Student: The target is an RsmI HTH domain-containing protein from Hyphomicrobiales.

Target sequence: MLAGLPTDRFFFEGFLPPKAAARRGRLTELASIPGTLVFFESPRRLAEMLSDAAGVLGERPGAVARELTKFYETVRRGPLSTLAAHYEGEEEARGEIVVVIGPPGAETEAAAGDAVGERLRIALADLSLKEAVAQVAAETGQPRRKVYARALELTRETP

Starting minibinder: QAAAAAGGRFSRFIFSRDNPRELADYFKENGAVSLAQLEILVRALEEILKEAREQGAPDAETLERILRGFKKVYELMKEEAEAERRQ

Computed backbone of the complex, before any changes:
Amino acid sequence: MLAGLPTDRFFFEGFLPPKAAARRGRLTELASIPGTLVFFESPRRLAEMLSDAAGVLGERPGAVARELTKFYETVRRGPLSTLAAHYEGEEEARGEIVVVIGPPGAETEAAAGDAVGERLRIALADLSLKEAVAQVAAETGQPRRKVYARALELTRETP
Amino acid sequence: QAAAAAGGRFSRFIFSRDNPRELADYFKENGAVSLAQLEILVRALEEILKEAREQGAPDAETLERILRGFKKVYELMKEEAEAERRQ
């Protein structure tokens, strides 16, 4: 894990494996890379790829650029699950597709901060700081250091 | 050859301050990305950036830096392809 990395880093994978199990396995390997993920995809696999990415990576912001013609390229941005739903059932287009998926942390940390903060308030009513952090980290799957940092913020807010 | 193809599918790298020349050489030597694919990628990123700016998306500056990196690589590969044709 590379702490303190600039947000302008990216990782270019090219095409993911075509078979669903291998594709999900590869996405799992990519999930912790601290940078923007860039892929090519085919129209036939786009919806399935986006669905697998949403399941493995969560609700990261994504973007899809479809090359229908040189004059009428289309771009759609949104959370991965929304993009997956949009392209499900669409007719296949010609050409290559570029998929961009945001890095881990921004959306996940914001969501974790909200859920983590709510759970911490409940836990701190009955538990020590250390016990509350351990419990909430286990419940949310968030790193203990981030849960602890949030707990310190809440303690300062409460007094 | 098969190992090179596997490496091509593993065309994964992290740019921050990487030398665009090293990346261009990697793409050419491993056959990981053709000049045509790189052109498509640059055009797609340009359109994604345009849409991000129109929406006021907070990641527009990050997308711009990514695009600039790929553009530098594209120009280096294009210049070398043209030079090779003159021989």
């Amino acid at each position: 894990m590379l702490a303190g990395l600039p947000t302008d880093r990216f990782f270019f994978e090219g095409f993911l494996p075509p078979k669903a199990a291998a594709r999900r396995g590869r996405l799992t390997e990519l999930a912790s890379i601290p940078g923007t993920l860039v892929f090519f995809e085919s129209p036939r696999r786009l919806a399935e790829m986006l669905s697998d990415a949403a399941g493995v990576l969560g609700e990261r912001p994504g973007a899809v650029a479809r090359e229908l013609t040189k004059f009428y390229e289309t771009v759609r941005r949104g959370p991965l699950s929304t993009l997956a739903a949009h392209y499900e059932g669409e007719e296949e287009a010609r050409g290559e597709i570029v998929v961009v998926i945001g890095p881990p942390g921004a959306e996940t940390e914001a969501a974790a901060g909200d859920a983590v903060g709510e759970r911490l308030r409940i836990a701190l009513a009955d538990l020590s700081l250390k016990e509350a952090v351990a419990q909430v980290a286990a419940e949310t799957g968030q790193p203990r250091r981030k849960v602890y940092a949030r707990a310190l913020e809440l303690t300062r807010e409460t007094p | 050859q098969a190992a090179a193809a596997a490496g091509g599918r593993f065309s994964r790298f992290i740019f921050s301050r990487d030398n665009p020349r090293e990346l261009a050489d990697y793409f050419k030597e491993n056959g990981a990305v053709s000049l045509a694919q790189l052109e498509i990628l640059v055009r797609a990123l340009e359109e994604i950036l345009k849409e991000a700016r129109e929406q006021g998306a907070p990641d527009a500056e990050t997308l711009e830096r990514i695009l600039r990196g790929f553009k530098k690589v594209y120009e280096l590969m294009k210049e070398e392809a043209e030079a090779e044709r003159r021989q």

Tutor: Every structure and outcome here is predicted rather than measured.

Student: The first trial makes R12P/I14N/E47A in the binder. How does it fare?

Tutor: It ranks higher and becomes the incumbent. In the binder's loop, position 12 goes from grazing target F11 to resting against target I33, while position 14 leaves I33 for target R9. In helix 2, E47A removes a negative charge near target E73. Relieving that repulsion may help, but no substitution can be credited alone.

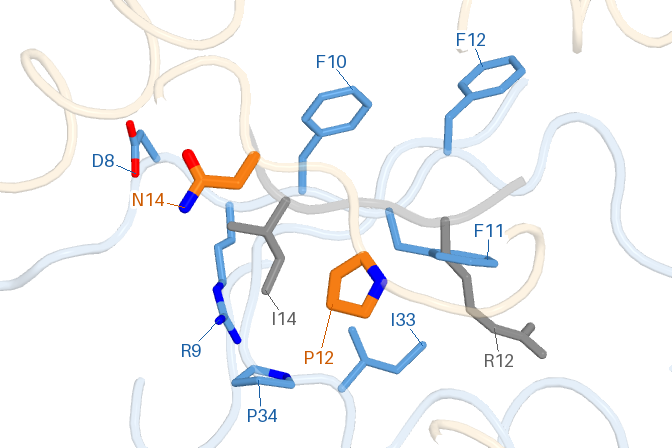
R12P and I14N near target R9, F11 and I33, with old side chains gray, new ones orange and target residues blue. Dashes in these pictures mark polar contacts in a single prediction; a bond that most other predictions lack is treated as absent in the text.

Student: What about F15L/A47W/D59E?

Tutor: The calculation strongly disfavors it, so the incumbent stays. Binder L15 still meets target F10, and E59 keeps the salt bridge to target R77. The bulky W47 lies against target E73, and neighboring binder I48 loses target V75. Crowding is plausible, though the other substitutions could contribute.

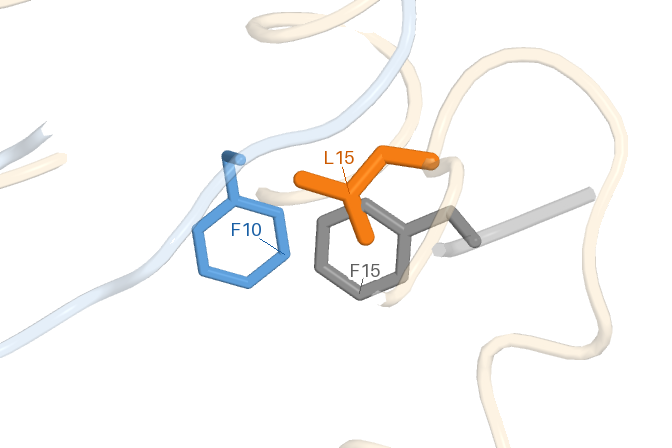
F15L beside target F10.

Student: And F13L, in the binder's loop?

Tutor: The ranking is about the same, and F13 stays. Leucine preserves both the contact with target F10 and the backbone hydrogen bond to it, so the aromatic ring appears dispensable.

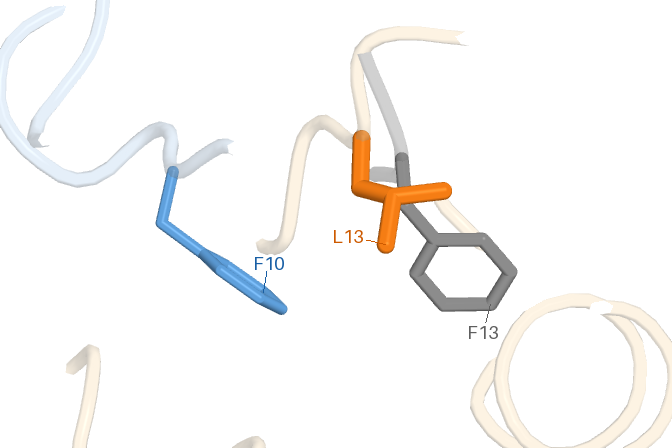
F13L beside target F10.

Student: What does R17E do?

Tutor: It ranks level with the incumbent and is dropped. Binder R17 sits near the like-charged target R9, whereas glutamate finds no lasting partner. Removing that repulsion brings no evident benefit.

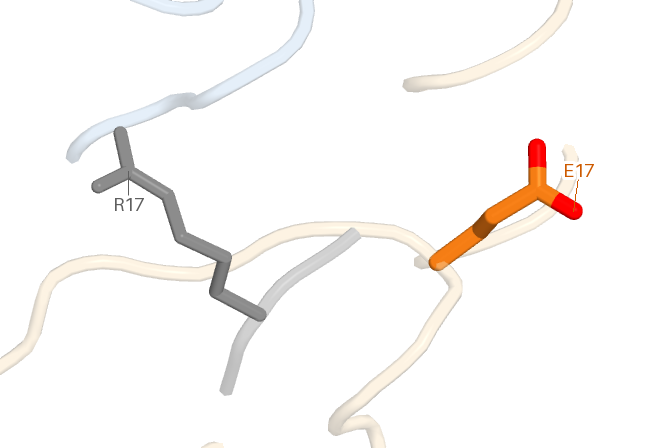
R17E, with the old binder overlaid on the new pose and no target residue close enough to draw.

Student: How about A52K, in helix 2?

Tutor: It ranks far lower and is rejected. The binder's small alanine sits against target R77, and a long, positive lysine could crowd or repel that arginine. The variant has no reliably predicted placement, so this is only an inference.

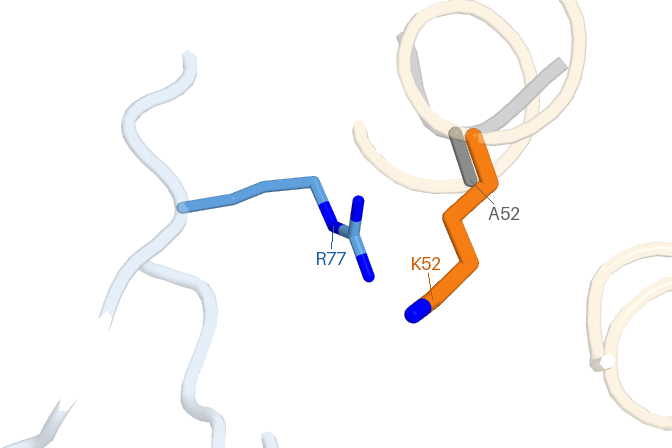
A52K near target R77, with the variant overlaid on the earlier design's pose.

Student: What happens with E54K/P58F?

Tutor: The calculation has no preference, so neither is kept. Binder position 54 has no consistent target contact with either charge. Loop residue P58 touches target E109 and phenylalanine does not, suggesting that this contact matters little.

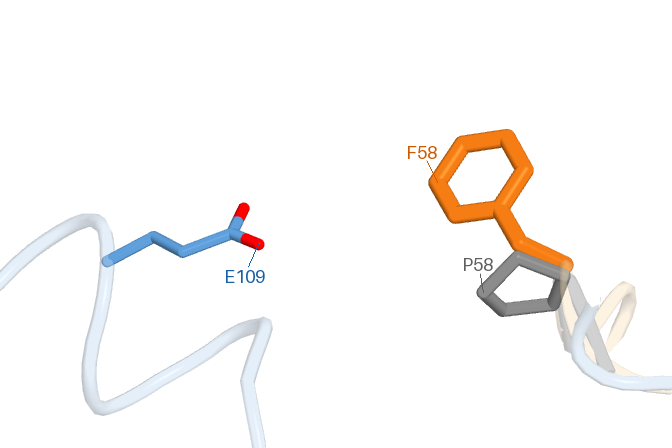
P58F near target E109.

Student: And F13H/P58I?

Tutor: This ties with the incumbent, which stays. Binder H13 only brushes target R9 and F10, without the earlier backbone hydrogen bond, and I58 just reaches target E109. The contacts do not explain why losing that bond is tolerated.

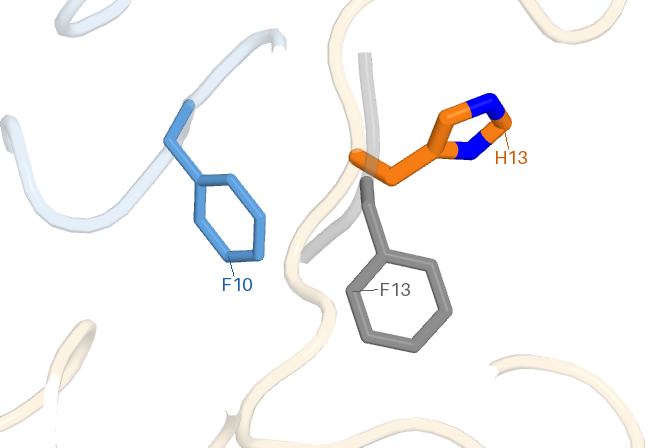
F13H near target F10, with the old binder overlaid on the new pose.

Student: What about I66V, in helix 3?

Tutor: The ranking holds steady, and I66 remains. The shorter valine still contacts target F10 and T36, although the binder shifts and its R17 trades proximity to target R9 for a salt bridge with target D8. Either branched hydrophobic residue seems to fit.

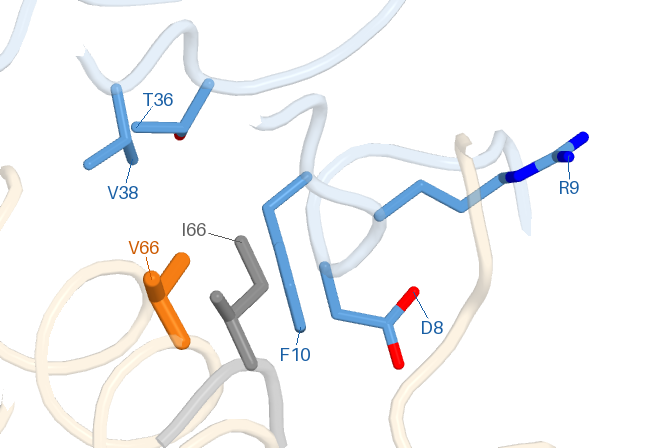
I66V near target F10 and T36.

Student: Does E54D make a difference?

Tutor: It ranks about the same and is set aside. Neither acidic side chain engages the target consistently, so shortening this helix 2 residue has little to disturb.

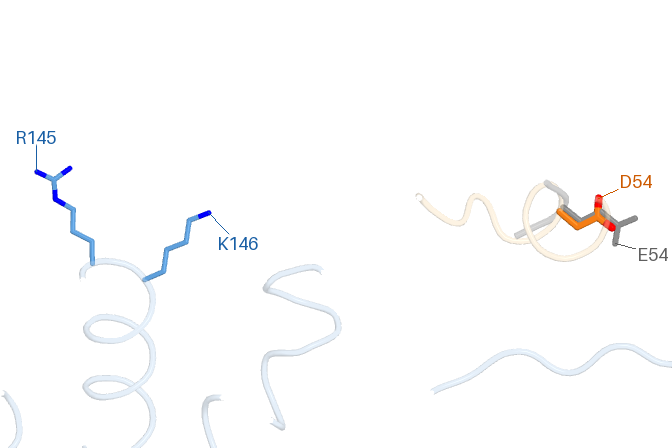
E54D with target R145 and K146.

Student: How does G69I fare?

Tutor: The calculation favors it, making it the incumbent. Glycine in binder helix 3 has no stable target contact, while isoleucine reaches target F10. Covering that aromatic ring probably helps, and replacing glycine may also steady the helix. Binder F15 loses its contact with target F10 in this model, and binder R17 is no longer near target R9.

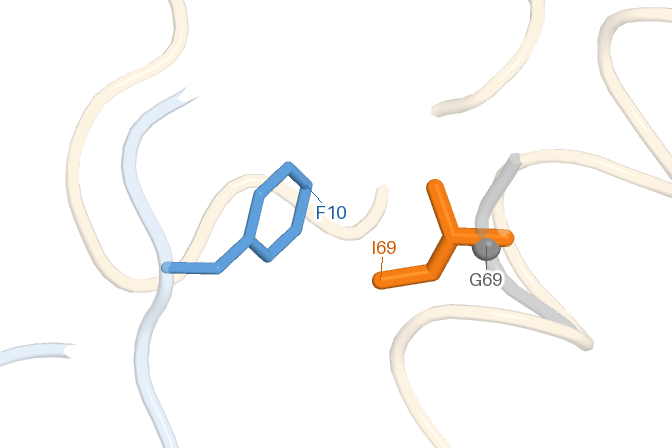
G69I beside target F10.

Student: And I40R, in helix 2?

Tutor: It ranks higher and is carried forward. The binder's isoleucine hardly reaches target E96. Arginine hydrogen-bonds to the backbone of target A65 and E96 and forms a salt bridge with target E73. Its length and positive, hydrogen-donating tip likely suit this acidic patch.

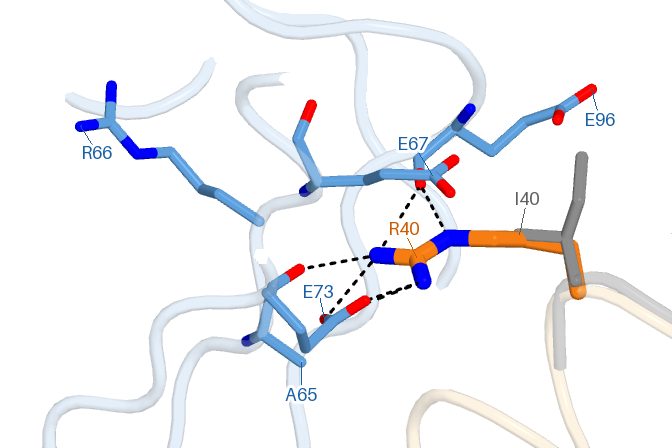
I40R among target A65, E67, E73 and E96.

Student: What comes of R9M/N14V/L23M?

Tutor: The rank is essentially unchanged, and none is kept. Binder position 9 goes from grazing target R26 to hydrogen-bonding with it through the backbone. Position 14 moves from target F11 to I33, and M23 in helix 1 meets target F10 more fully. Added contacts need not improve predicted binding.

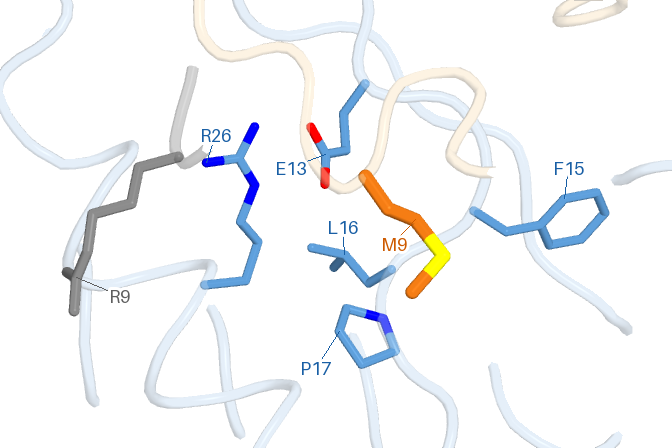
R9M near target F15 and R26, with the old binder overlaid on the new pose.

Student: What about Q37M?

Tutor: It is neither favored nor disfavored, so Q37 stays. Methionine keeps this helix 2 position against target F40 but gives up the hydrogen bond to target E96. That bond may be expendable, or offset by a more hydrophobic contact.

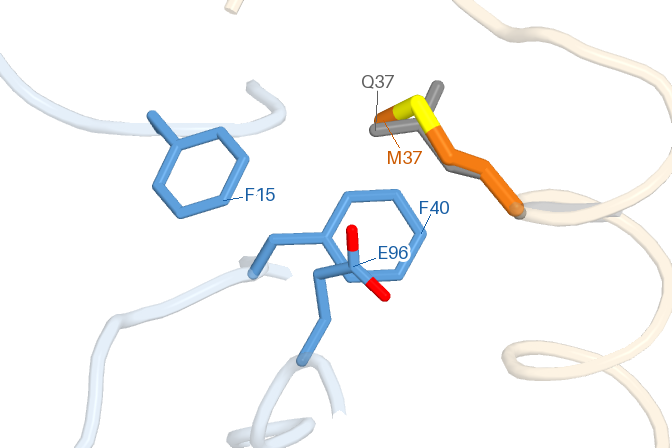
Q37M near target F40 and E96.

Student: And F70Q, in helix 3?

Tutor: The calculation disfavors it, and F70 is retained. The binder's phenylalanine touches both target F10 and F12, while glutamine keeps only F10. A polar amide is probably a poor replacement for a ring in this aromatic cluster.

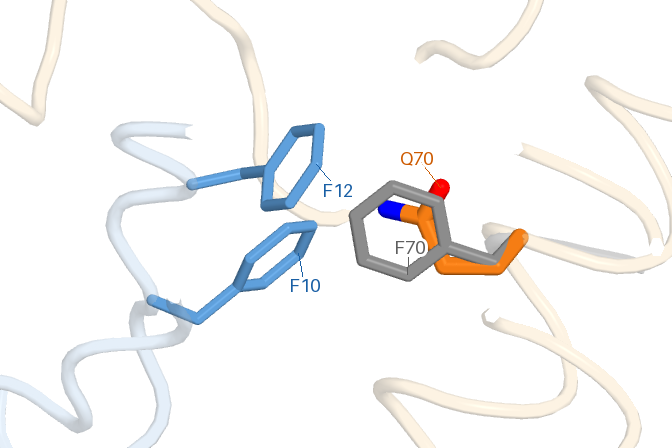
F70Q beside target F10 and F12.

Student: How does S11P/A44I do?

Tutor: It ranks far below the incumbent and is discarded. Binder position 11 loosens its contact with target F11. In helix 2, A44 touches just target V98, whereas isoleucine also meets target A65, E67 and E96. The binder shifts, its R40 loses the bonds to target A65 and E73, and its Q37 leaves target F40. Extra bulk may displace the helix, but the proline's role cannot be separated.

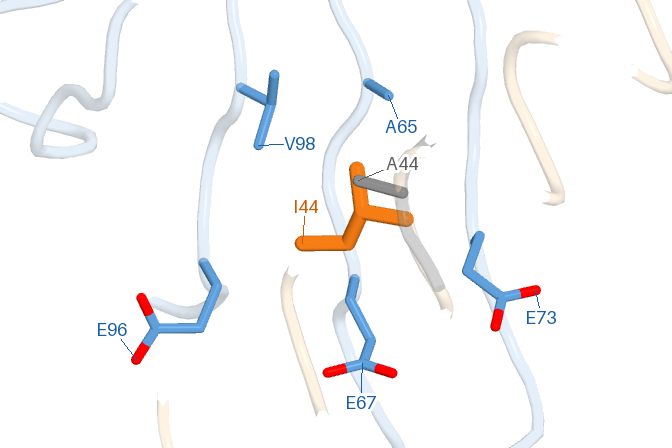
A44I among target A65, E67, E96 and V98.

Student: What does R9V/S11A give?

Tutor: This pair is favored by the calculation and joins the incumbent. Binder position 9 gives up its faint contact with target R26, position 11 now only skims target F11, and binder F15 gains contact with target R9. Removing a positive charge near R26 might help, but the contacts offer no clear explanation, and neither substitution is tried alone.

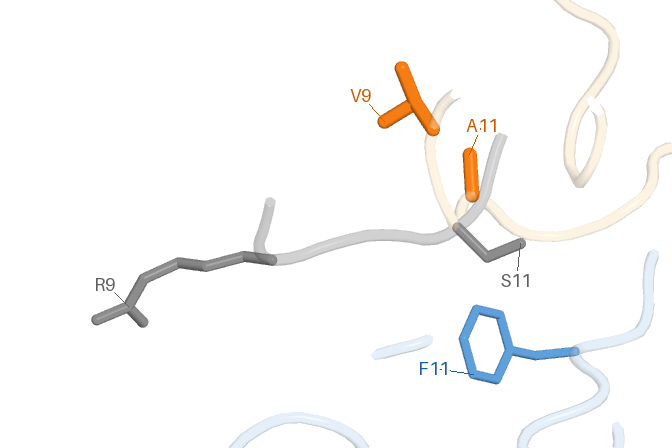
R9V and S11A with target F11, the old binder overlaid on the new pose.

Student: And R65K/I66Y?

Tutor: It ranks much lower, leaving the incumbent in place. Binder position 65 trades a light touch on target T7 for a salt bridge with target D8. Tyrosine at 66 keeps target F10 but exchanges T36 for R9. The binder shifts, and its F13 and F15 lose their backbone hydrogen bonds to target F10 and D8. The larger ring may dislodge that loop, though the lysine could share responsibility.

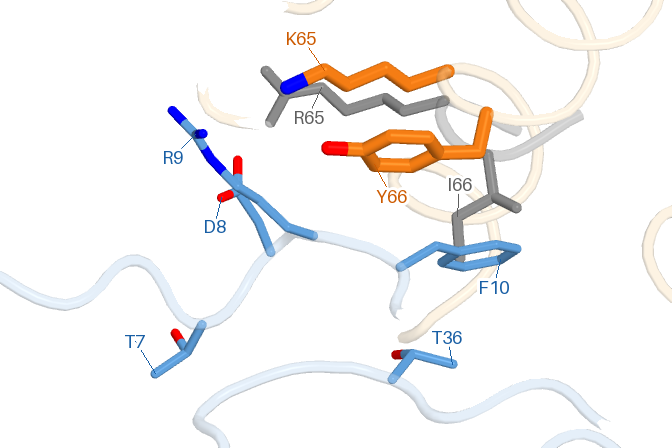
R65K and I66Y near target T7, D8, R9, F10 and T36.

Student: Which design is best overall?

Tutor: The one carrying R9V/S11A/R12P/I14N/I40R/E47A/G69I. It ranks far above the starting design, and its interface is predicted with confidence.

Final sequence: QAAAAAGGVFAPFNFSRDNPRELADYFKENGAVSLAQLERLVRALEAILKEAREQGAPDAETLERILRIFKKVYELMKEEAEAERRQ

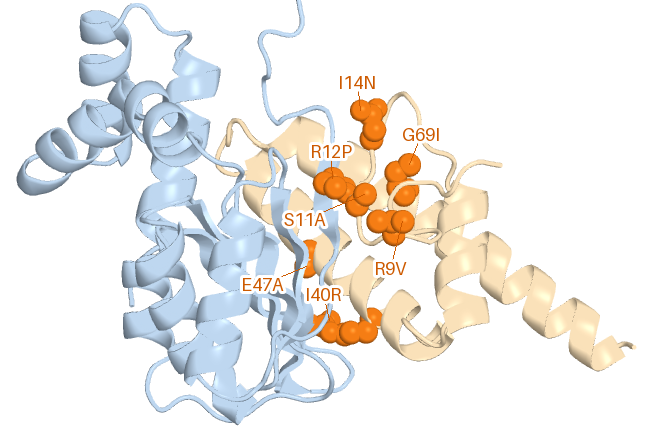
The final complex, with the target pale blue, the binder pale orange and side chains that differ from the start as orange spheres.

Student: What does this target want from a binder?

Tutor: The predictions favor hydrophobic cover for the target's strands. Binder I66, I69 and F70 gather around target F10, while F27, V33, L41 and F70 meet target F12. Position 69 does better with isoleucine than glycine, 70 prefers phenylalanine to glutamine, and 66 accepts isoleucine or valine. Binder L41 and I48 extend the cover to target F40, V98, A63, A65 and V75, though neither is varied here. The binder's loop adds backbone hydrogen bonds from F13 and F15 to target F10 and D8.

Around this core, the models favor complementary charge, most clearly arginine at binder 40 reaching target E73 and nearby backbone. Binder R43 also pairs with target E67, and D59 with target R77.

The calculations argue against lysine at binder 52, beside target R77, and less directly against bulky residues at 44, 47 and 66, each tried only alongside other substitutions. They favor keeping alanine at 44, 47 and 52, and a modest branched side chain at 66.